# Mutating a minibinder against a Pseudomonadota protein

The target is the Pseudomonadota protein annotated as "RNA signal recognition particle 4.5S RNA".

Target sequence: MSYIQGFLVPVPTKNKDAYQKLAEKSAPIFQEYGALKIVEAWGDSVPDGKVTDFKRAVKAKDEETVVFSWIEWPDKETYEAAAKAMESDPRWKDMPEMPFDGKRMMWAGFDPIFVTES

Starting minibinder: GELLRELREQMRDYPESKVPESKVEEIRAMVESGKATPDDLRKAFKAVRYLLYYFGRGEPSMEELFDLVERYEQ

Computed backbone of the complex, before any changes:
């Protein structure tokens, strides 16, 4: 059963290219430690809700959009081992400056309870 | 000093975050060596930010890292 590491990130719309370059640089690191799939999805249609919505969840500003991202791991044990091993990976020292406000991003781990593919 | 203020500003978005113990140990060794440059410390803090972004794990507090920078600047 796979394991999902999920993220919701408010990113200034002007920083789309910088965010993509960050993702392109970090992806090989995750893949070397066993990640199976990485998706970075740039908010295109993010409607306002009456009770809540994706923008409210991260307190997105007018000049920001929401990035919906996930990393698929083979299982939780692989994810946890990777997280620990990556602490000592020197490549994090050479990453670009983050093009978003880290205080308002959120992340979580998820167990898939239903999966289908075409 | 000036480096401490710079790093506190960069980390202000992570005030309650816990940092990996291995990074505290790495930064302590850098400070105690007497050979680390300010840029070496900036890069180490950048790595901490990425690890907090992706994993958010660890026991030592961010304040422990700031204490080490204060010692570095004396």
């Amino acid at each position: 059963m796979s394991y999902i590491q999920g993220f919701l990130v408010p990113v200034p719309t002007k920083n789309k290219d910088a965010y993509q370059k960050l993702a392109e640089k970090s992806a090989p690191i995750f893949q070397e430690y066993g990640a199976l799939k990485i998706v970075e999805a740039w908010g295109d249609s993010v409607p306002d809700g009456k009770v809540t919505d994706f923008k409210r969840a991260v307190k997105a500003k007018d000049e920001e959009t929401v990035v919906f991202s996930w990393i698929e791991w083979p299982d939780k044990e692989t994810y946890e081992a990777a997280a620990k091993a990556m602490e000592s990976d020197p490549r994090w020292k050479d990453m670009p400056e983050m093009p978003f406000d880290g205080k308002r991003m959120m992340w979580a781990g998820f167990d898939p309870i239903f999966v289908t593919e075409s | 000093g000036e480096l401490l203020r710079e790093l506190r500003e960069q980390m202000r978005d992570y005030p309650e975050s816990k940092v990996p113990e291995s990074k505290v140990e790495e930064i302590r060794a850098m400070v105690e060596s007497g050979k680390a440059t300010p840029d070496d410390l900036r890069k180490a803090f950048k790595a901490v930010r990425y690890l907090l972004y992706y994993f958010g794990r660890g026991e030592p507090s961010m304040e422990e890292l700031f204490d080490l920078v204060e010692r570095y600047e004396q």

Nothing here is measured; all structures and outcomes are computed predictions.

1. How would you characterise the binding outcome of S22T/F55Y? Predicted binding is impaired relative to the starting design, which remains the running best. Binder S22, in helix 2, hydrogen-bonds to target E87, while F55, in helix 3, nestles among target F30, Y79, A83 and M86. The mutant cannot be placed reliably on the target. An added hydroxyl may suit that largely nonpolar pocket poorly, but either mutation could be responsible.

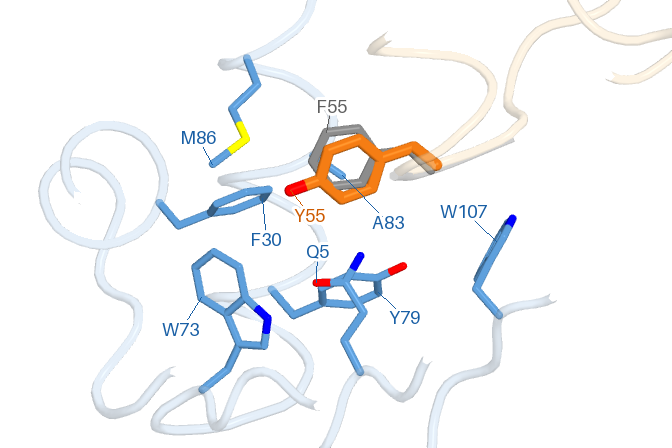
F55Y, with the old side chain in gray, the new in orange, and target residues including F30, Y79 and M86 in blue. Dashes in these pictures mark polar contacts in a single prediction; the discussion ignores those that don't recur across predictions.

2. What verdict would you give Y53F/Y54F? Neutral; predicted binding is flat, and the pair is not kept. In helix 3, F53 retains the tyrosine's contacts with target M98, F100 and M105 and adds V9. Binder F54 keeps its aromatic neighbours but loses the hydrogen bond to target S26. A gain and a loss may be cancelling.

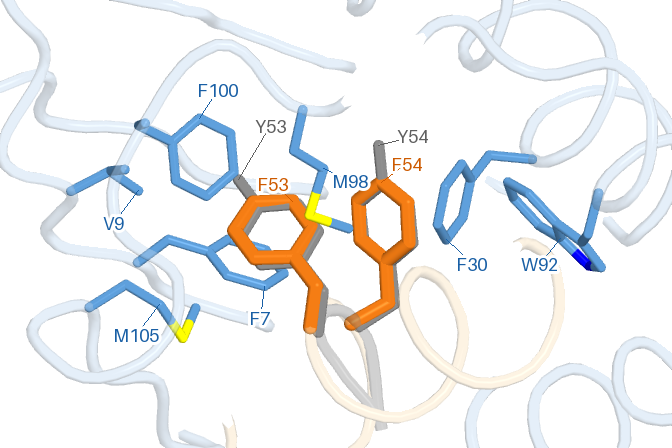
Y53F and Y54F among target F7, V9, F30, W92 and F100.

3. Is S22A an upgrade? No, it is a predicted sidegrade and is set aside. Alanine still touches target E87 but cannot make serine's hydrogen bond, so that bond appears dispensable. The salt bridge from binder K46 to target E97 also disappears without evident cost.

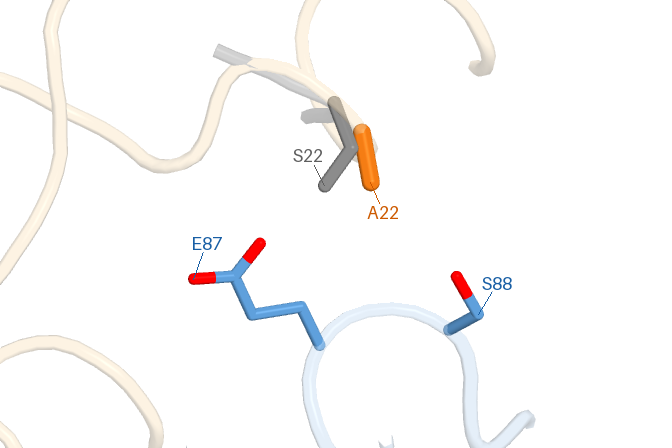
S22A beside target E87 and S88.

4. True or false: would L51Y/Y54M outperform the running best? False, it is predicted to underperform. In helix 3, L51 rests against target E87 and W92, while Y54 fits among target F7, F30 and W92 and hydrogen-bonds to S26. No dependable complex emerges for the mutant. Losing the ring and hydroxyl of Y54 is a plausible cause, though the pair does not isolate it.

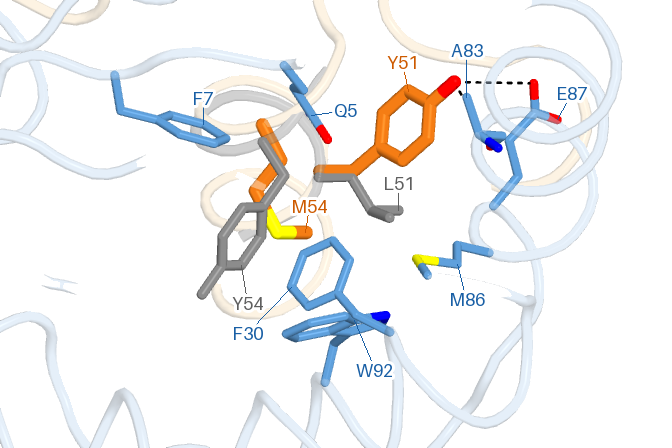
L51Y and Y54M with target F7, F30, E87 and W92.

5. Does E26Q undermine what the running best does well? Yes, it undermines predicted binding. E26, in helix 2, forms a salt bridge with target K93, and with glutamine the binder's placement becomes uncertain. Glutamine is similar in size but neutral, which suggests that the negative charge matters.

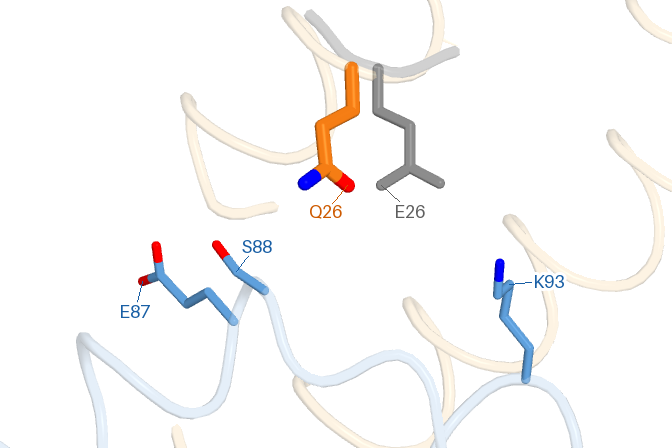
E26Q near target E87, S88 and K93.

6. Does R49K/Y53F raise, lower or preserve binding? It raises predicted binding greatly and becomes the running best. In helix 3, position 49 trades a salt bridge with target E97 for contact with M98. Binder F53 again adds target V9 to its hydrophobic partners, and binder D13 gains a hydrogen bond to the backbone of target G102. Phenylalanine plausibly suits the nonpolar patch better than tyrosine, but neither mutation can take sole credit.

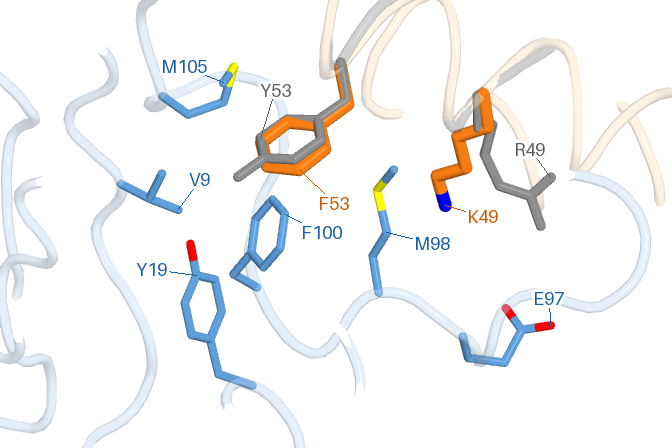
R49K and Y53F with target V9, E97, M98, F100 and M105.

7. How would you characterise the outcome of P15E? Predicted binding is severely impaired. Proline and glutamate both merely graze target K103 from a binder loop, so the contacts do not explain the drop. Proline's rigidity may help hold the loop in shape.

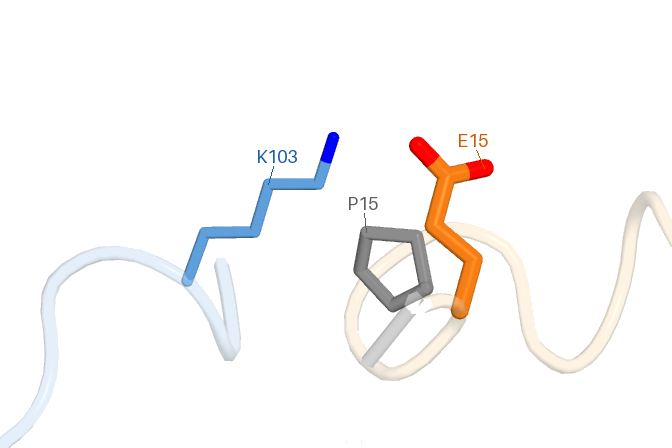
P15E beside target K103.

8. What verdict would you give Y54F on its own? Unfavourable; predicted binding goes down. The ring keeps its place against target F7, S26, F30 and W92, and the backbone still bonds to target Q5. Only the hydrogen bond to target S26 is lost, implying that the hydroxyl is useful. This supports reading mutant 2 as a cancellation.

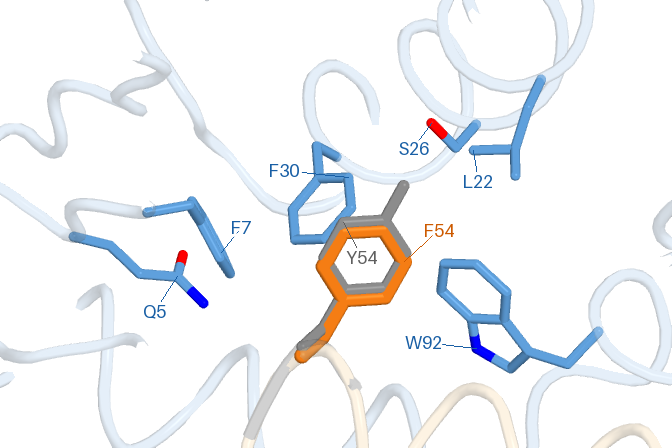
Y54F among target Q5, F7, S26, F30 and W92.

9. Is K43E/G56W an upgrade? No, it is a large predicted downgrade. Position 43, in helix 3, touches target K93 with either charge. In the following loop, W56 makes fuller contact with target W107, and binder R57 gains a salt bridge to target E87. These added contacts do not account for the loss. Glutamate may be unwelcome near target D94, or the loop may need glycine's flexibility.

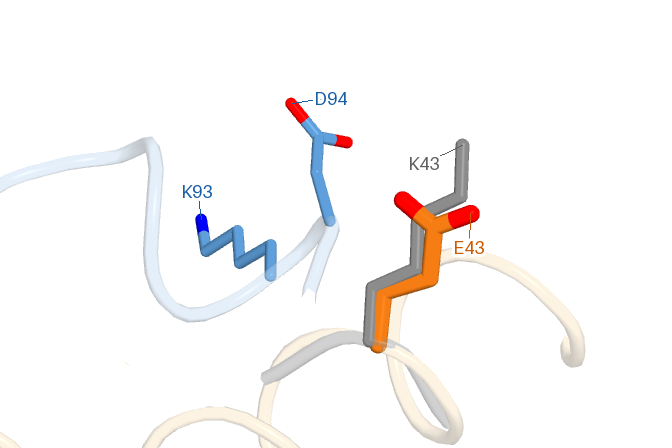
K43E beside target K93 and D94.

10. True or false: would D13Y/F53E outperform the running best? False, it is predicted to fall far short. Binder loop residue D13 hydrogen-bonds to the backbone of target G102, and F53 covers target V9, M98, F100 and M105. The mutant has no trustworthy bound arrangement. Burying a charge in that hydrophobic patch is probably costly, although D13Y may contribute.

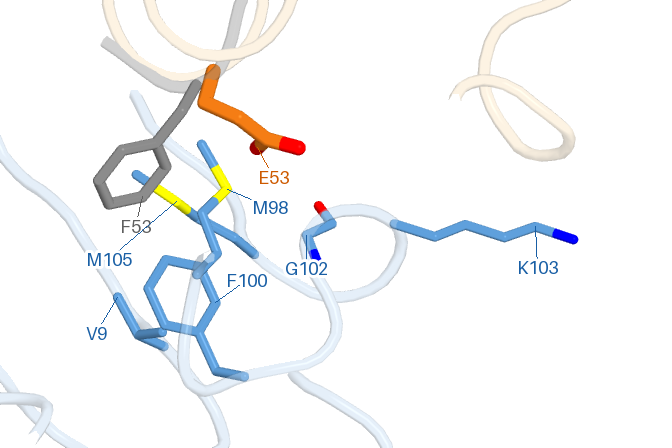
F53E among target V9, M98, F100 and M105.

11. Does A47M/F55S undermine the running best? Yes, predicted binding suffers badly. In helix 3, the small A47 sits against target W92 and K93, and F55 occupies the pocket around target F30 and Y79. How the mutant would dock is unclear. Methionine could crowd the first site, while serine could leave the second underfilled.

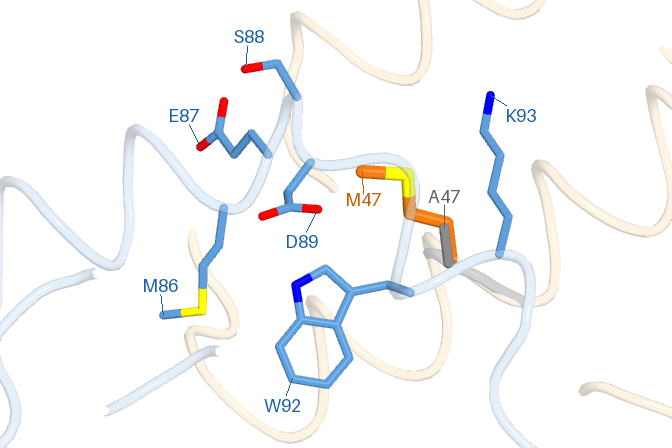
A47M near target E87, D89, W92 and K93.

12. Does K43E/Y50F raise, lower or preserve binding? It lowers predicted binding sharply. In helix 3, F50 keeps contact with target L22, W92, M95 and M98 but loses tyrosine's hydrogen bond to the P96 backbone. Binder E43 still touches target K93, while binder D13 lets go of target G102. The missing hydroxyl may matter, but K43E, shared with mutant 9, is also suspect.

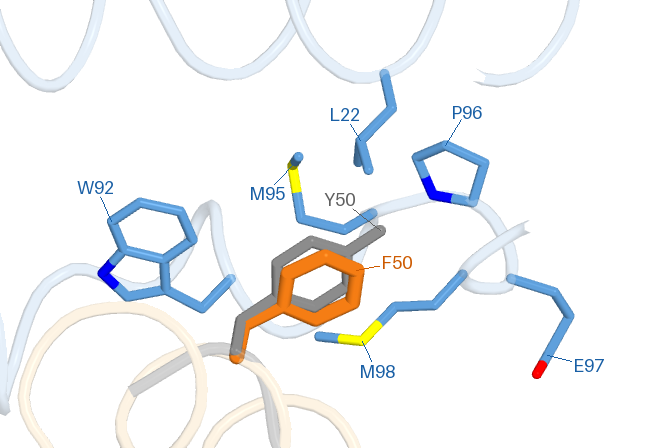
Y50F among target L22, W92, M95, P96 and M98.

13. How would you characterise the outcome of A47Q/G56I? Modelled binding is greatly impaired. Binder Q47 adds hydrogen bonds to the backbone of target E87 and D89, but binder L51 loses target W92, and I56 finds no lasting partner. Bulk at 47 may disturb the neighbouring fit, or branched isoleucine may strain the loop.

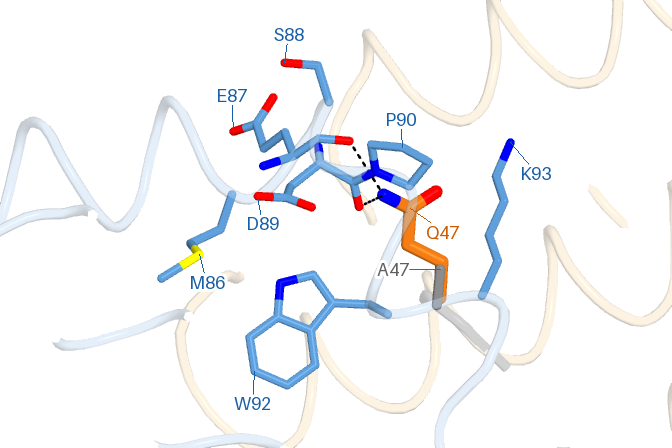
A47Q with target E87, D89, W92 and K93.

14. What verdict would you give L52V? Neutral; predicted binding is flat, so leucine stays. L52, in helix 3, only brushes target W107, and valine makes no persistent contact. The binder's R12 and D13 rearrange their bonding to target G102 and K103 without net benefit. Position 52 appears peripheral.

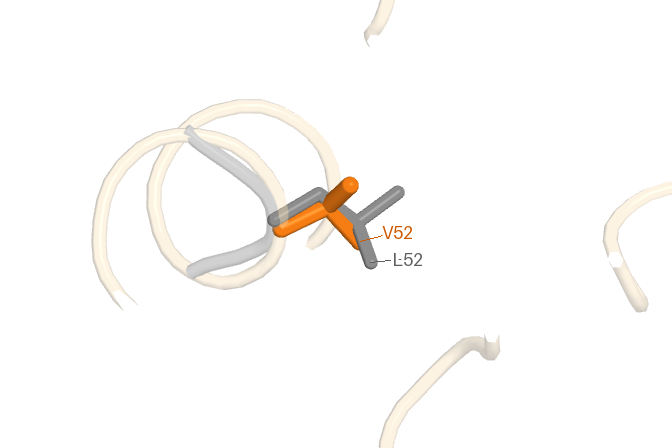
L52V, with no target residue close enough to be drawn.

15. Is D13Y/K46Y an upgrade? No, it is a steep predicted downgrade. K46, in helix 3, hydrogen-bonds to the backbone of target M95 and pairs with E97, while binder D13 engages target G102. With two tyrosines, no convincing complex is found. Lost polar contacts or added bulk at either site could explain this.

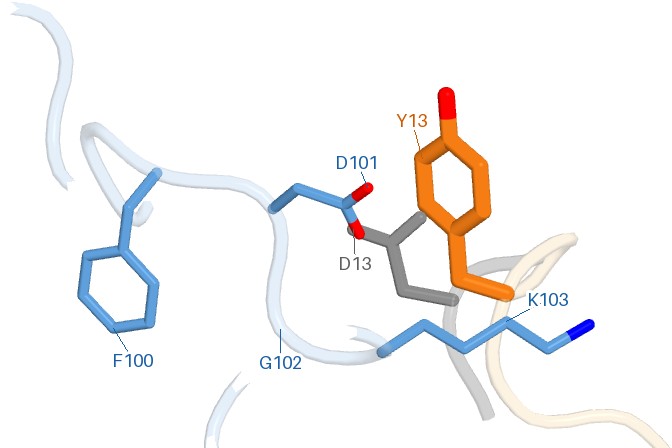
D13Y near target F100, D101, G102 and K103.

16. True or false: would L51Y alone outperform the running best? True, it is predicted to do so and becomes the running best. Tyrosine gives up leucine's contact with target W92, keeps E87, adds M86 and hydrogen-bonds to the A83 backbone. Binder R12 and D13 also form backbone bonds to the target loop carrying K103. The hydroxyl's reach plausibly helps, which points suspicion at Y54M in mutant 4, although that background differs.

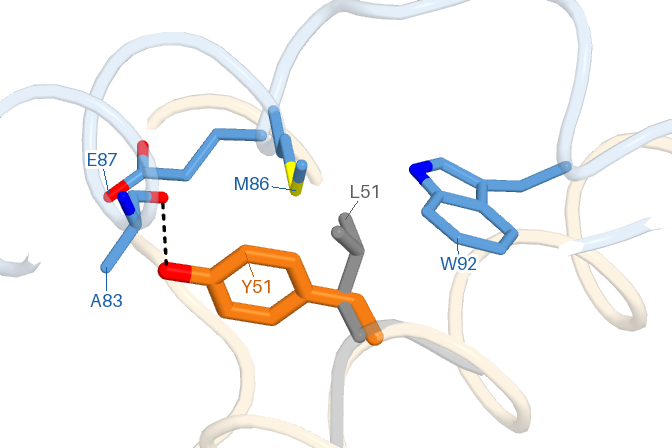
L51Y among target A83, M86, E87 and W92.

17. Does F53M undermine what the running best does well? Yes, it weakens predicted binding. Methionine still meets target M98, F100 and M105 but misses V9, and binder E16 loses contact with target K103. Tyrosine at 53 also misses V9, suggesting that a plain aromatic ring fits this patch best.

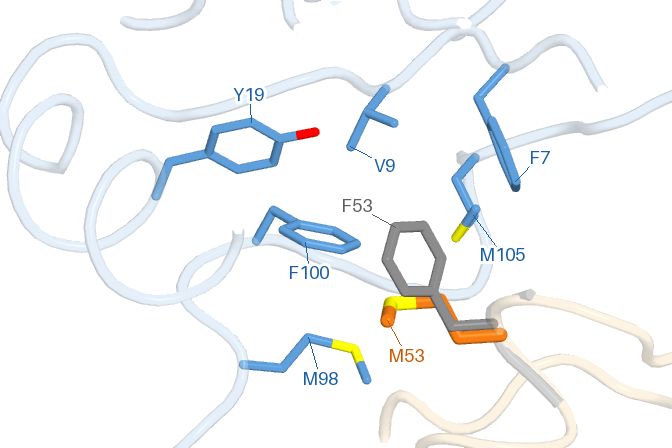
F53M among target V9, M98, F100 and M105.

18. Does K23Y raise, lower or preserve binding? It preserves predicted binding and is not carried forward. From helix 2, both side chains hydrogen-bond to the backbone of target E87. Tyrosine adds packing there, and binder Y51 gains a bond to the same glutamate, but neither addition brings a discernible advantage.

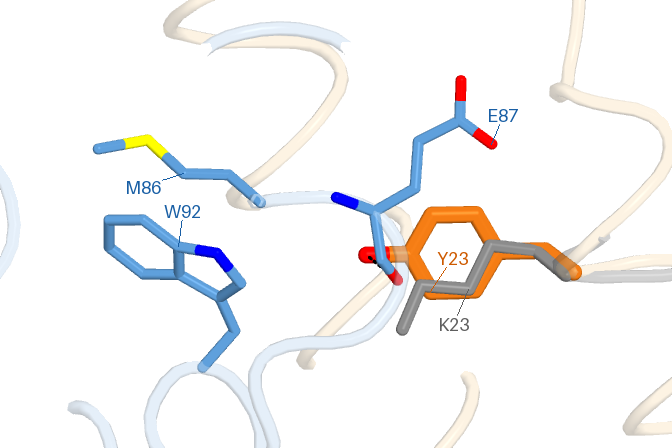
K23Y beside target M86, E87 and W92.

19. How would you characterise the outcome of R12S/P15E? Predicted binding is heavily impaired. Binder loop position 12 keeps its backbone bond to target K103, but E15 loses proline's contact with target G102, and binder D13 loses its backbone-to-backbone bonds with both residues. Since P15E alone is damaging in mutant 7, an altered loop shape is the likelier cause.

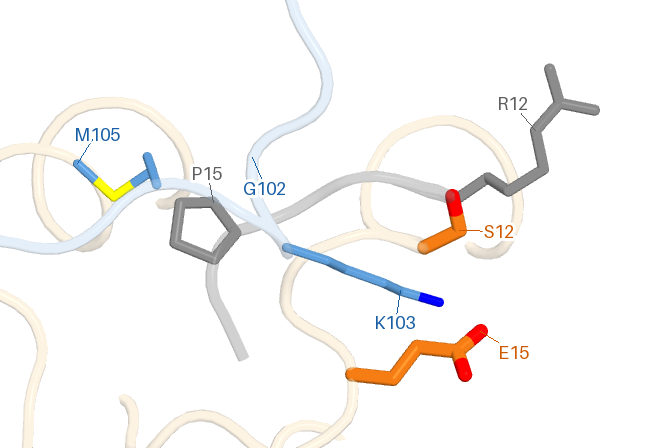
R12S and P15E near target G102, K103 and M105.

The overall best is mutant 16, which carries R49K/L51Y/Y53F and is predicted to bind far better than the starting design.

Final sequence: GELLRELREQMRDYPESKVPESKVEEIRAMVESGKATPDDLRKAFKAVKYYLFYFGRGEPSMEELFDLVERYEQ

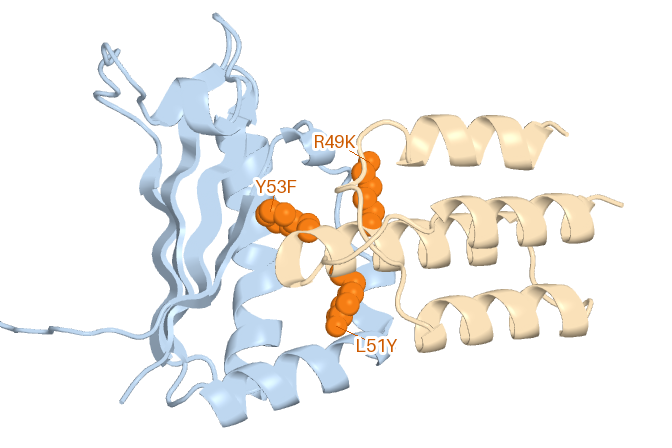
The final complex, with the target pale blue, the binder pale orange and the R49K/L51Y/Y53F side chains as orange spheres.

The predictions favour a binder whose helix 3 lays aromatic side chains at 50, 51, 53, 54 and 55 across the target's hydrophobic surface. Tyrosine suits sites where its hydroxyl has a partner: Y54 with target S26, Y51 with the target A83 backbone and, less certainly, Y50 with the target P96 backbone. Phenylalanine suits the nonpolar patch at 53, adopted together with lysine at 49, and probably the pocket at 55.

Around this core, the predictions favour an acid at binder position 26 facing target K93, and proline at 15. Binder positions 22, 23 and 52 tolerate the single mutations tried. Paired mutants give less certain warnings against bulk at 47 or 56, acids at 43 or 53, and tyrosine at 13 or 46. Extra contacts alone do not ensure better predicted binding, so avoid gaining them at the expense of the existing fit.